Mutations in a minibinder against a four helix bundle protein

The target is the four helix bundle protein from Croceivirga radicis.

Target sequence: MSSQAYSNLPVYQKSLALKDLSAAVAHYFAKDYSNYKLSRTASLRDVIANSLITDTSLIIASIENASNATCSASRARNASQINIIIRNLLSYCNGLEKDGVKEREYLNLLRFELKAFRKSFKVWRKSILK
Starting binder sequence: MSEIEKLAEFILKIMAEIRKNGKINFSEIRKAIKEIKGFNKKDRKDFKPYLKALLRYLKRFIDDSDSDDDDIKEAIKELKKLL

Predicted starting complex, target first:
Amino acid sequence: MSSQAYSNLPVYQKSLALKDLSAAVAHYFAKDYSNYKLSRTASLRDVIANSLITDTSLIIASIENASNATCSASRARNASQINIIIRNLLSYCNGLEKDGVKEREYLNLLRFELKAFRKSFKVWRKSILK
Amino acid sequence: MSEIEKLAEFILKIMAEIRKNGKINFSEIRKAIKEIKGFNKKDRKDFKPYLKALLRYLKRFIDDSDSDDDDIKEAIKELKKLL
């Protein structure tokens, strides 16, 4: 058995892909030097970039917590948290577009990965909530 | 736009083209790898998020009995060396 039983689950592998792409997109938009205001008051793009990183890390933690949980209530809470994060990630893509990001193709990459993750998440959620 | 920013954008563009066309351009991937190797170790860490994203993206295209499998596996091997 692997050191982490969940590490081979499709939902976990797709969460890693989502996290890595989200980190790249976050890094790219946070390094937009046309917005040099790295003040104590973060720009909308900086806030979204940090949220992409923290929220996708939280998805991974929630899968791990649900996989290790001993009761259905704990599994349900972690699944509900993932569901909320999925909606937040879509809002971040929409927020970047409304803020005037012209590189819509990079946001569509992220939306594509999120859609693939959501599909795997729905299958996995049914398996853990029996 | 700095050379680092141009290369980071090139990596994202490679992934966007794969999604749009359903086809991997290995000459562009090899070009990106070669150009990253030209940076010192300090500057290479700035490409880490993009390299991780590209690596994960390529893994989804590994399938049975495809001539591209060997090219994909070699690209993944080379990307891992940069991480």

Every structure and every binding outcome described here was computed by a model; none was measured.

Trial 1 combines Glu5Trp on the binder's first helix with Lys52Asp on its third. In the starting design, Glu5 only grazes the target's Lys31 and Tyr33, while Lys52 rests against the target's Asp20. The pair is strongly disfavored by the calculation, so the starting design remains the incumbent. The model finds no clear placement for either new residue. Asp52 would probably repel Asp20, since both are negative.

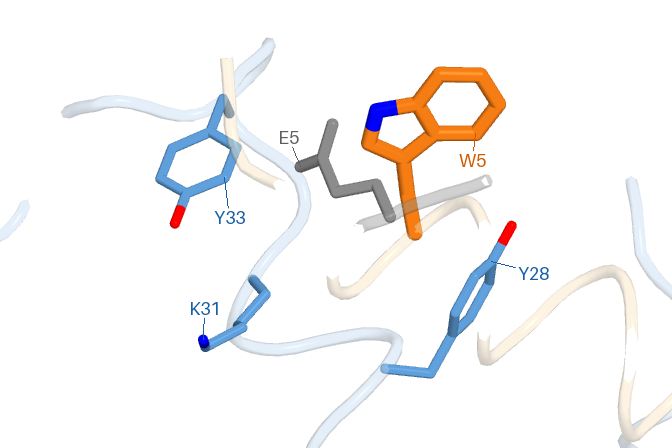
Glu5Trp near target residues Tyr28, Lys31 and Tyr33, with the old side chain gray, the new one orange and the target blue. Each close-up shows one of several predicted models, with close polar atoms joined by dashes; the text counts only contacts that most of the models share.

Trial 2 carries Glu9Lys and Leu12Ile, both on helix 1. Glu9 and Leu12 each lie against the target's Tyr28 and Tyr106, and Glu9 also sits near Glu103, a like charge. The modelled interface deteriorates badly, and the incumbent stays. Lys9 gains a salt bridge with Glu103 but loses Tyr106, while Ile12 loses Tyr28. The new charge pair apparently doesn't make up for the lost packing on the tyrosines.

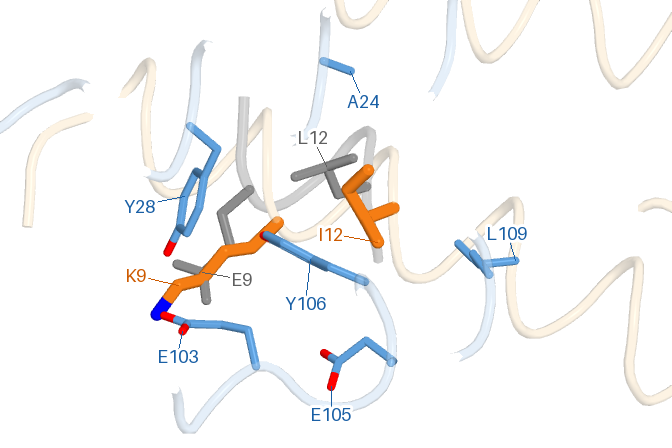
Glu9Lys and Leu12Ile near target residues Tyr28, Glu103 and Tyr106.

Trial 3 tests Leu12Glu with Arg19Asn. Leu12 still covers Tyr28 and Tyr106, and Arg19, further along helix 1, lies on the target's Leu109 and Phe112. The double mutant is predicted to bind far more weakly and is dropped. Neither new side chain has a dependable position in the model. A likely factor is that Glu12 brings a charge to a spot where a nonpolar side chain had met two aromatic rings.

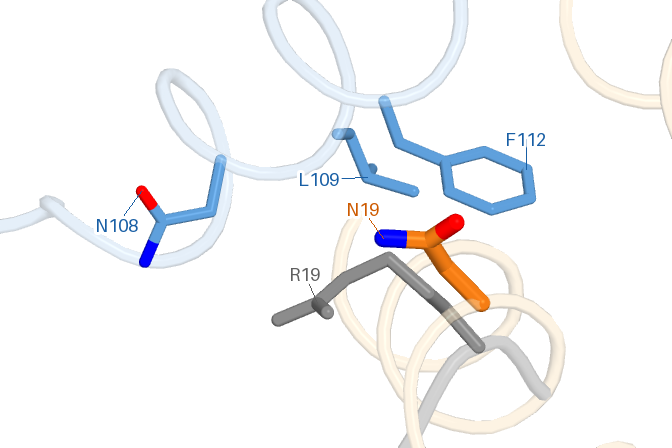
Arg19Asn near target residues Asn108, Leu109 and Phe112.

Trial 4 pairs Lys13Leu on helix 1 with Asp46Arg on helix 3. Lys13 makes only slight contact with the target's Glu105 and Tyr106, and Asp46 only slight contact with its His27. This variant greatly underperforms in silico, leaving the incumbent in place. The binder now sits differently on the target: Leu13 packs against Tyr28 and Arg46 forms a salt bridge with Asp20. These look like useful contacts, so they don't explain the result.

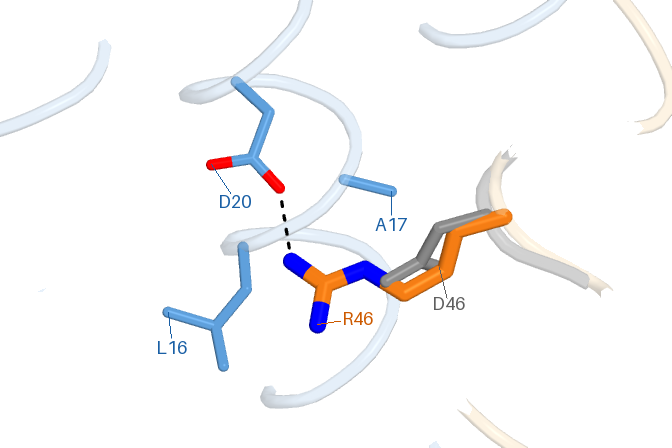
Asp46Arg near target residues Leu16, Ala17 and Asp20.

Trial 5 joins Leu12Phe to Asp46Gln. As before, Leu12 touches Tyr28 and Tyr106, and Asp46 barely reaches His27. The pair is strongly favored by the calculation and becomes the new incumbent. Phe12 keeps both tyrosines and adds the target's Ala24 and Val25, while the backbone of Gln46 hydrogen-bonds to His27. The larger aromatic ring probably fills this nonpolar area better, though the trial can't divide the credit between the two mutations.

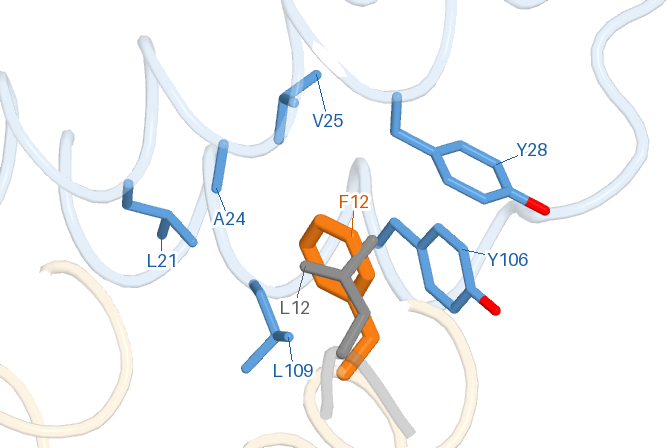
Leu12Phe near target residues Ala24, Val25, Tyr28 and Tyr106.

Trial 6 adds Ala16Phe on helix 1 and Lys52His on helix 3. In the incumbent, Ala16 lightly touches Glu105 and Leu109, and Lys52 lightly touches Asp20. The change is expected to hurt binding, and the incumbent is kept. Phe16 does pack on Leu109, but the binder's Met15 loses that same residue and Arg60 loses its packing on the target's Glu113. The bulky ring may be crowding its neighbors; His52 still makes only faint contact.

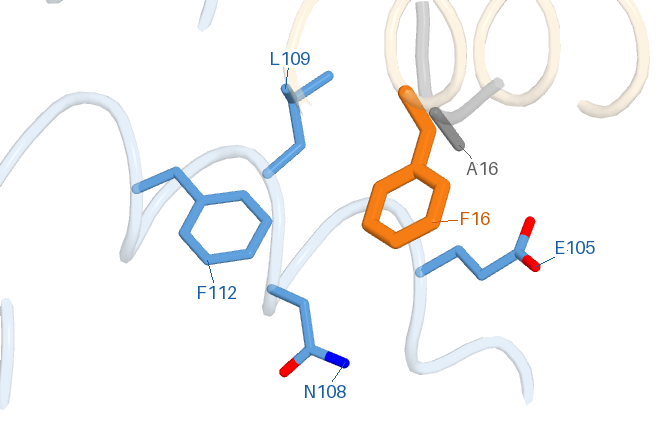
Ala16Phe near target residues Glu105, Leu109 and Phe112.

Trial 7 tries Phe12Tyr and Ala16Ser. Phe12 is packed among Ala24, Val25, Tyr28 and Tyr106, and Ala16 grazes Glu105 and Leu109. The calculation puts this pair far behind the incumbent, which stands. The model can't place either new residue with confidence. Both mutations add a hydroxyl group, and the one on Tyr12 may be poorly suited to such nonpolar surroundings.

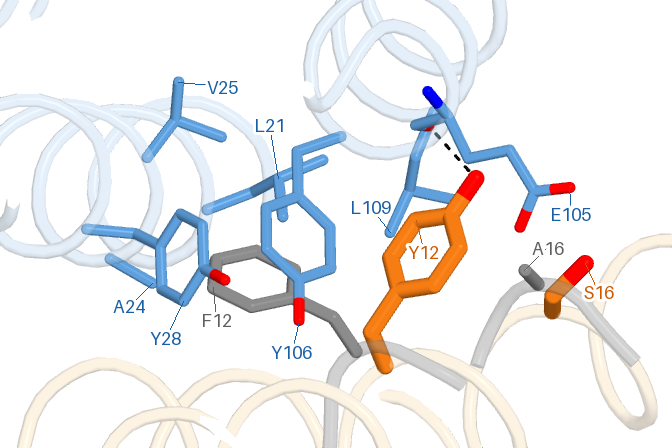
Phe12Tyr and Ala16Ser near target residues Ala24, Val25, Tyr28, Glu105 and Tyr106.

Trial 8 makes Arg19Lys on helix 1 and Ala53Tyr on helix 3. Arg19 forms a salt bridge with Glu105 and packs on Leu109 and Phe112; Ala53 lightly touches the target's Asp20, Leu21 and Ala24. Binding is predicted to weaken greatly, and the mutations are not kept. Lys19 holds only Phe112. Tyr53 packs on Asp20, Leu21 and Glu113 and hydrogen-bonds to Glu113, yet Met15, Tyr57 and Arg60 each lose a packing contact, perhaps because Tyr53 takes up too much room.

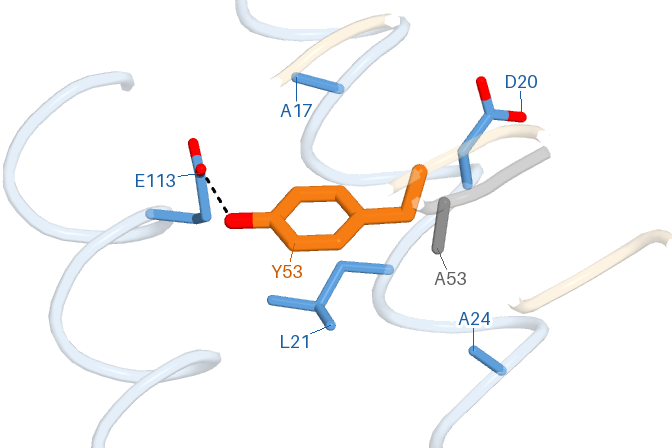
Ala53Tyr near target residues Asp20, Leu21, Ala24 and Glu113.

Trial 9 replaces two neighbors on helix 3, Pro49Asp and Tyr50Pro. Pro49 packs on His27. Tyr50 packs on Ala24, His27 and Tyr28, and its side chain hydrogen-bonds to the backbone of Tyr28. The modelled interface deteriorates sharply, so the incumbent is unchanged. No reliable placement emerges for either residue. Proline can supply neither the aromatic ring nor the hydrogen bond that Tyr50 provided, which probably matters here.

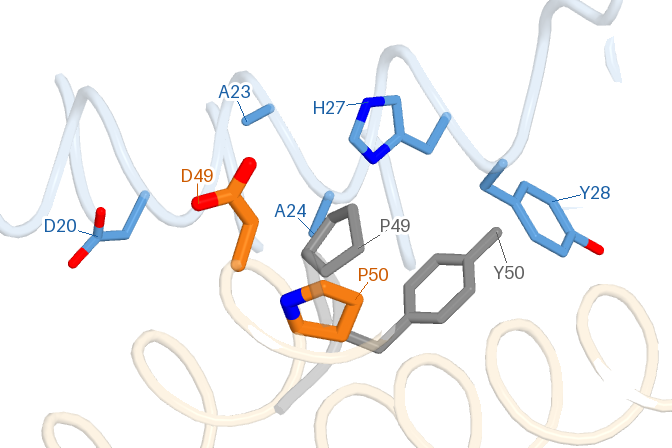
Pro49Asp and Tyr50Pro near target residues Ala24, His27 and Tyr28.

Trial 10 returns to helix 1 with Ala8Trp and Phe12Arg. Ala8 rests on Tyr28, and Phe12 occupies its pocket of Ala24, Val25, Tyr28 and Tyr106. The pair fares far worse than the incumbent in the calculation and goes no further. Again the model gives no settled position for the new side chains. A charged arginine is likely a poor substitute for phenylalanine among mostly nonpolar contacts.

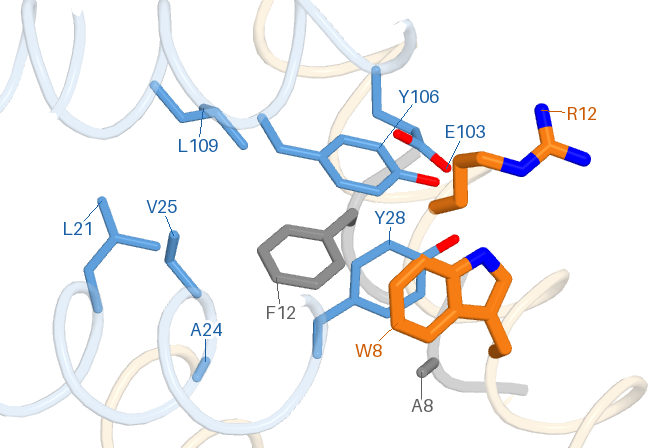
Ala8Trp and Phe12Arg near target residues Ala24, Val25, Tyr28 and Tyr106.

Trial 11 mutates helix 3 twice, Lys52Leu and Arg56Trp. Lys52 barely meets Asp20, whereas Arg56 packs on the target's Leu16 and Ala17 and forms a salt bridge with Asp20. The variant is predicted to bind much more weakly, and the incumbent holds. The binder shifts on the target. Leu52 now packs on Asp20, and Trp56 keeps Leu16 and Ala17 and hydrogen-bonds to Asp20, but a neutral tryptophan can't replace the salt bridge, which may be part of the cost.

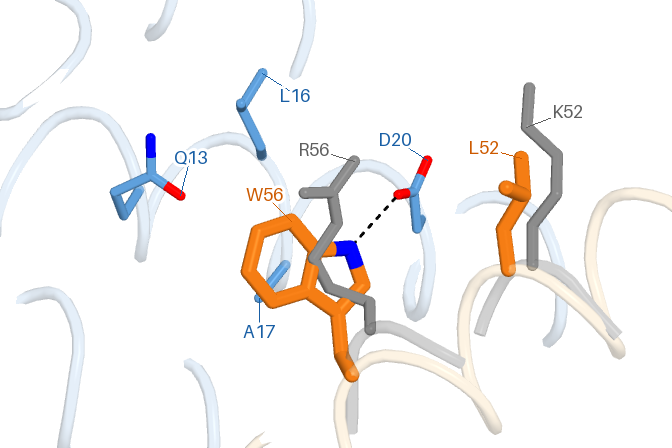
Lys52Leu and Arg56Trp near target residues Leu16, Ala17 and Asp20.

Trial 12 brings Glu5Phe and Arg19Thr to helix 1. Glu5 has no steady contact with the target, while Arg19 pairs with Glu105 and covers Leu109 and Phe112. This combination underperforms in silico and is set aside. Phe5 gains packing on Tyr28 and Lys31, and Thr19 still touches Leu109 and Phe112. Threonine has no charge, however, so the salt bridge with Glu105 is gone, which plausibly outweighs the gain.

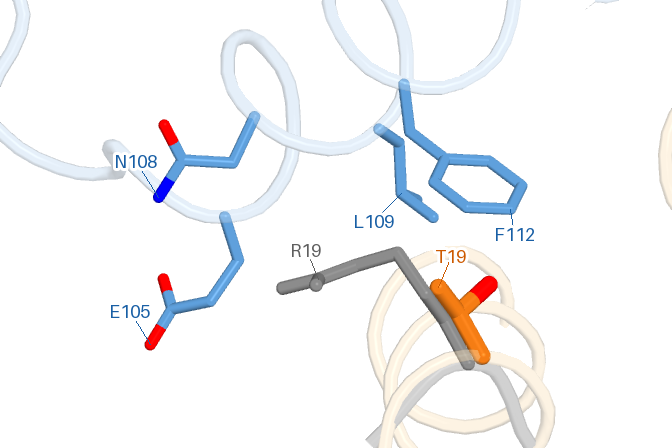
Arg19Thr near target residues Glu105, Leu109 and Phe112.

Trial 13 couples Lys20Val, late in helix 1, with Asp63Arg, late in helix 3. Neither original residue has a steady contact with the target. The double mutant outperforms the incumbent in silico and replaces it. Val20 packs on Phe112, and Arg63 packs on and hydrogen-bonds to the target's Gln13. Elsewhere, the binder's Glu9 forms a salt bridge with the target's Arg104. Two idle positions now contribute, a likely reason for the gain, but their shares can't be separated.

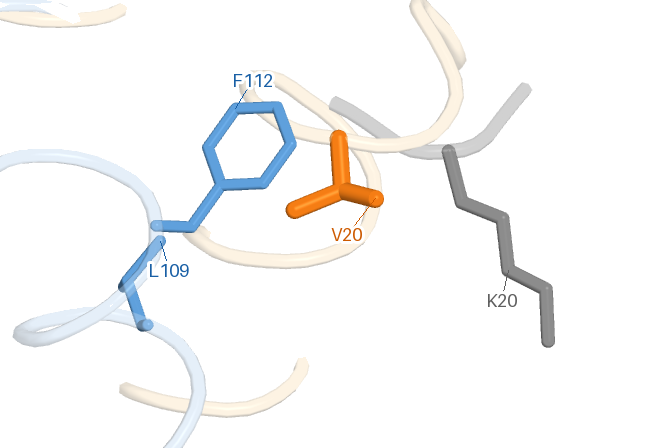
Lys20Val near target residues Leu109 and Phe112.

Trial 14 tests Ala8Ile and Arg60Leu on this new incumbent. Ala8 packs on Tyr28, and Arg60, on helix 3, forms a salt bridge with Glu113. The calculation sees practically no difference, so the incumbent stays. Ile8 keeps Tyr28, while Leu60 loses the salt bridge and only brushes Gln13 and Ala17. That loss may be offset by other small changes, but the contacts don't settle the matter.

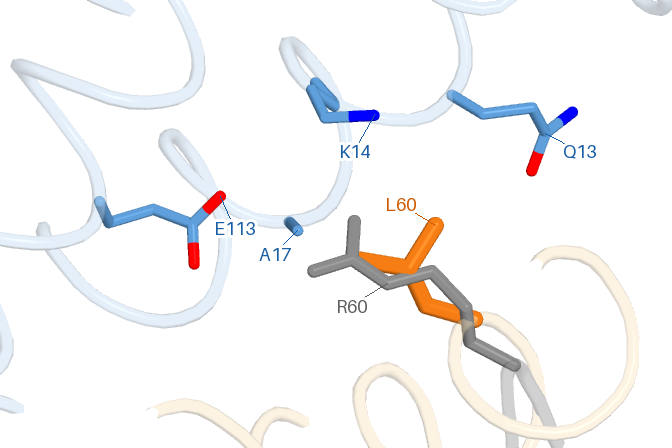
Arg60Leu near target residues Gln13, Lys14, Ala17 and Glu113.

Trial 15 introduces Met15Asn on helix 1 and Pro49Glu on helix 3. Met15 makes slight contact with Leu109, and Pro49 packs on Ala24 and His27. Predicted binding falls steeply, and neither mutation is carried forward. The model offers no trustworthy position for Asn15 or Glu49. Both mutations replace a nonpolar side chain with a polar or charged one, which probably suits Leu109 and Ala24 less well.

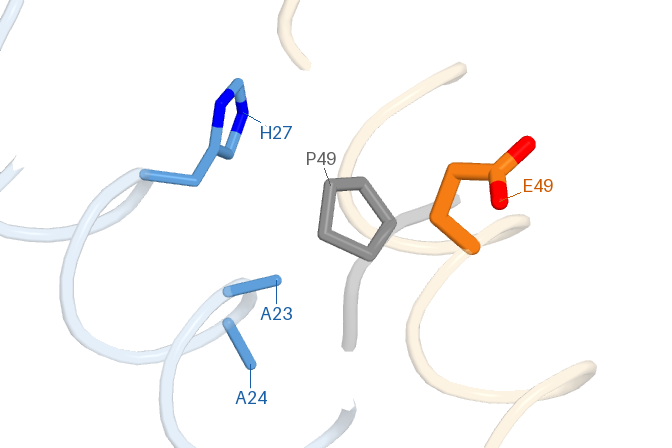
Pro49Glu near target residues Ala23, Ala24 and His27.

Trial 16 makes two conservative changes on helix 3, Gln46Asn and Arg63Lys. Gln46 hydrogen-bonds to His27 through its backbone and also through its side chain; Arg63 packs on and hydrogen-bonds to Gln13. The pair is disfavored by the calculation, and the incumbent survives. Asn46 keeps only the backbone hydrogen bond, and Lys63 barely reaches Gln13. The shorter Asn46 side chain may not extend far enough.

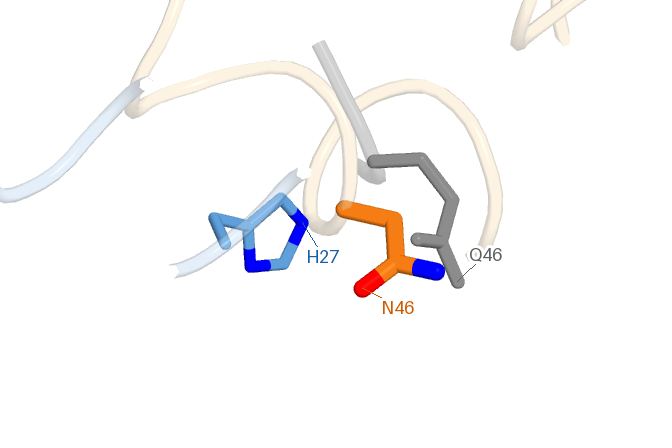
Gln46Asn near target residue His27.

Trial 17 swaps one positive residue for another twice, Lys52Arg and Arg56Lys. Lys52 still scarcely touches Asp20, and Arg56 combines its Asp20 salt bridge with packing on Leu16 and Ala17. The variant is expected to bind more weakly, and the incumbent remains. Arg52 changes little. Lys56 retains the salt bridge and Ala17 but loses Leu16, which suggests that charge alone doesn't replace all that arginine offers.

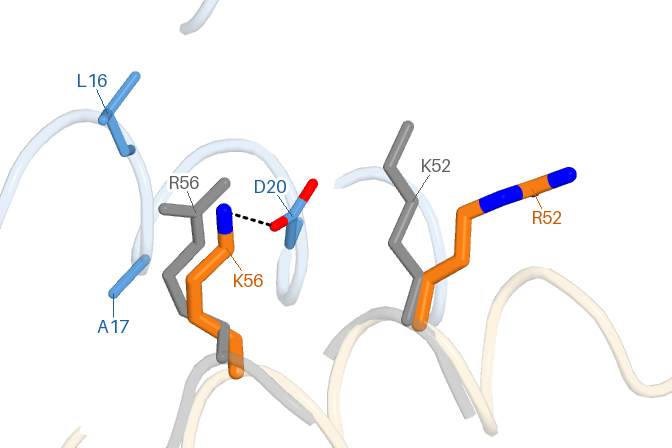
Lys52Arg and Arg56Lys near target residues Leu16, Ala17 and Asp20.

Trial 18 combines Arg19His with Arg56Ala. Arg19 now forms its salt bridge with Glu113 while packing on Leu109 and Phe112, and Arg56 holds Leu16, Ala17 and Asp20. The modelled interface becomes much worse, and the incumbent is retained. His19 keeps its two packing contacts but not the salt bridge; Ala56 keeps only Ala17. Losing both salt bridges at once is the likeliest cause.

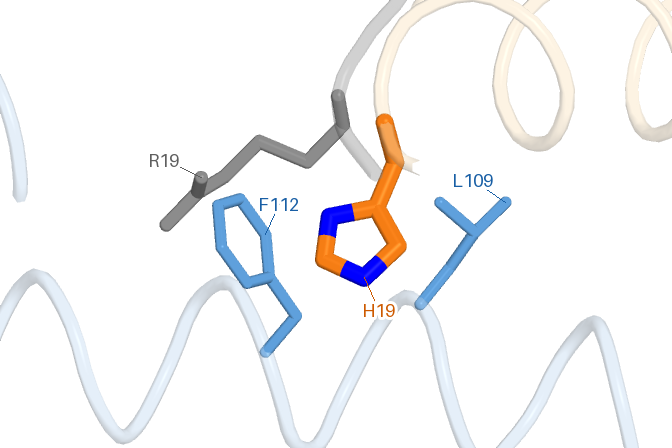
Arg19His near target residues Leu109 and Phe112.

The best design overall is therefore the one from trial 13, carrying Leu12Phe, Lys20Val, Asp46Gln and Asp63Arg. It is predicted to bind far more tightly than the starting design.

Final binder sequence: MSEIEKLAEFIFKIMAEIRVNGKINFSEIRKAIKEIKGFNKKDRKQFKPYLKALLRYLKRFIRDSDSDDDDIKEAIKELKKLL

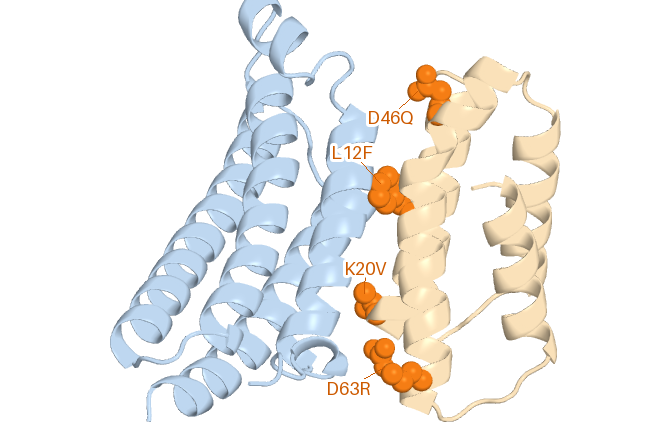
The whole final complex, with the target pale blue, the binder pale orange and the side chains that differ from the start shown as orange spheres.

The predictions favor a binder that meets this target with two helices. On helix 1, position 12 calls for phenylalanine among Leu21, Ala24, Val25, Tyr28 and Tyr106; isoleucine, glutamate, tyrosine and arginine all came in losing pairs. Position 19 favors arginine, which joins packing on Leu109 and Phe112 to a salt bridge with a nearby glutamate, and position 20 can use a small nonpolar residue against Phe112. On helix 3, arginine at 56 serves Leu16, Ala17 and Asp20 together, and no replacement tried there helped. Proline at 49 and tyrosine at 50 suit the area around Ala24 and His27, glutamine at 46 adds hydrogen bonds to His27, and arginine at 63 reaches Gln13. Arginine at 60 looks less critical, as its loss made little difference alongside Ala8Ile.

What to avoid is a charge at position 12, an acidic residue at 49 or at 52 beside Asp20, and added bulk at 16 or 53. Because every trial changed two residues, each of these lessons is a lead rather than a proven single effect. New contacts are no guarantee either: several variants gained them and were still predicted to bind more weakly.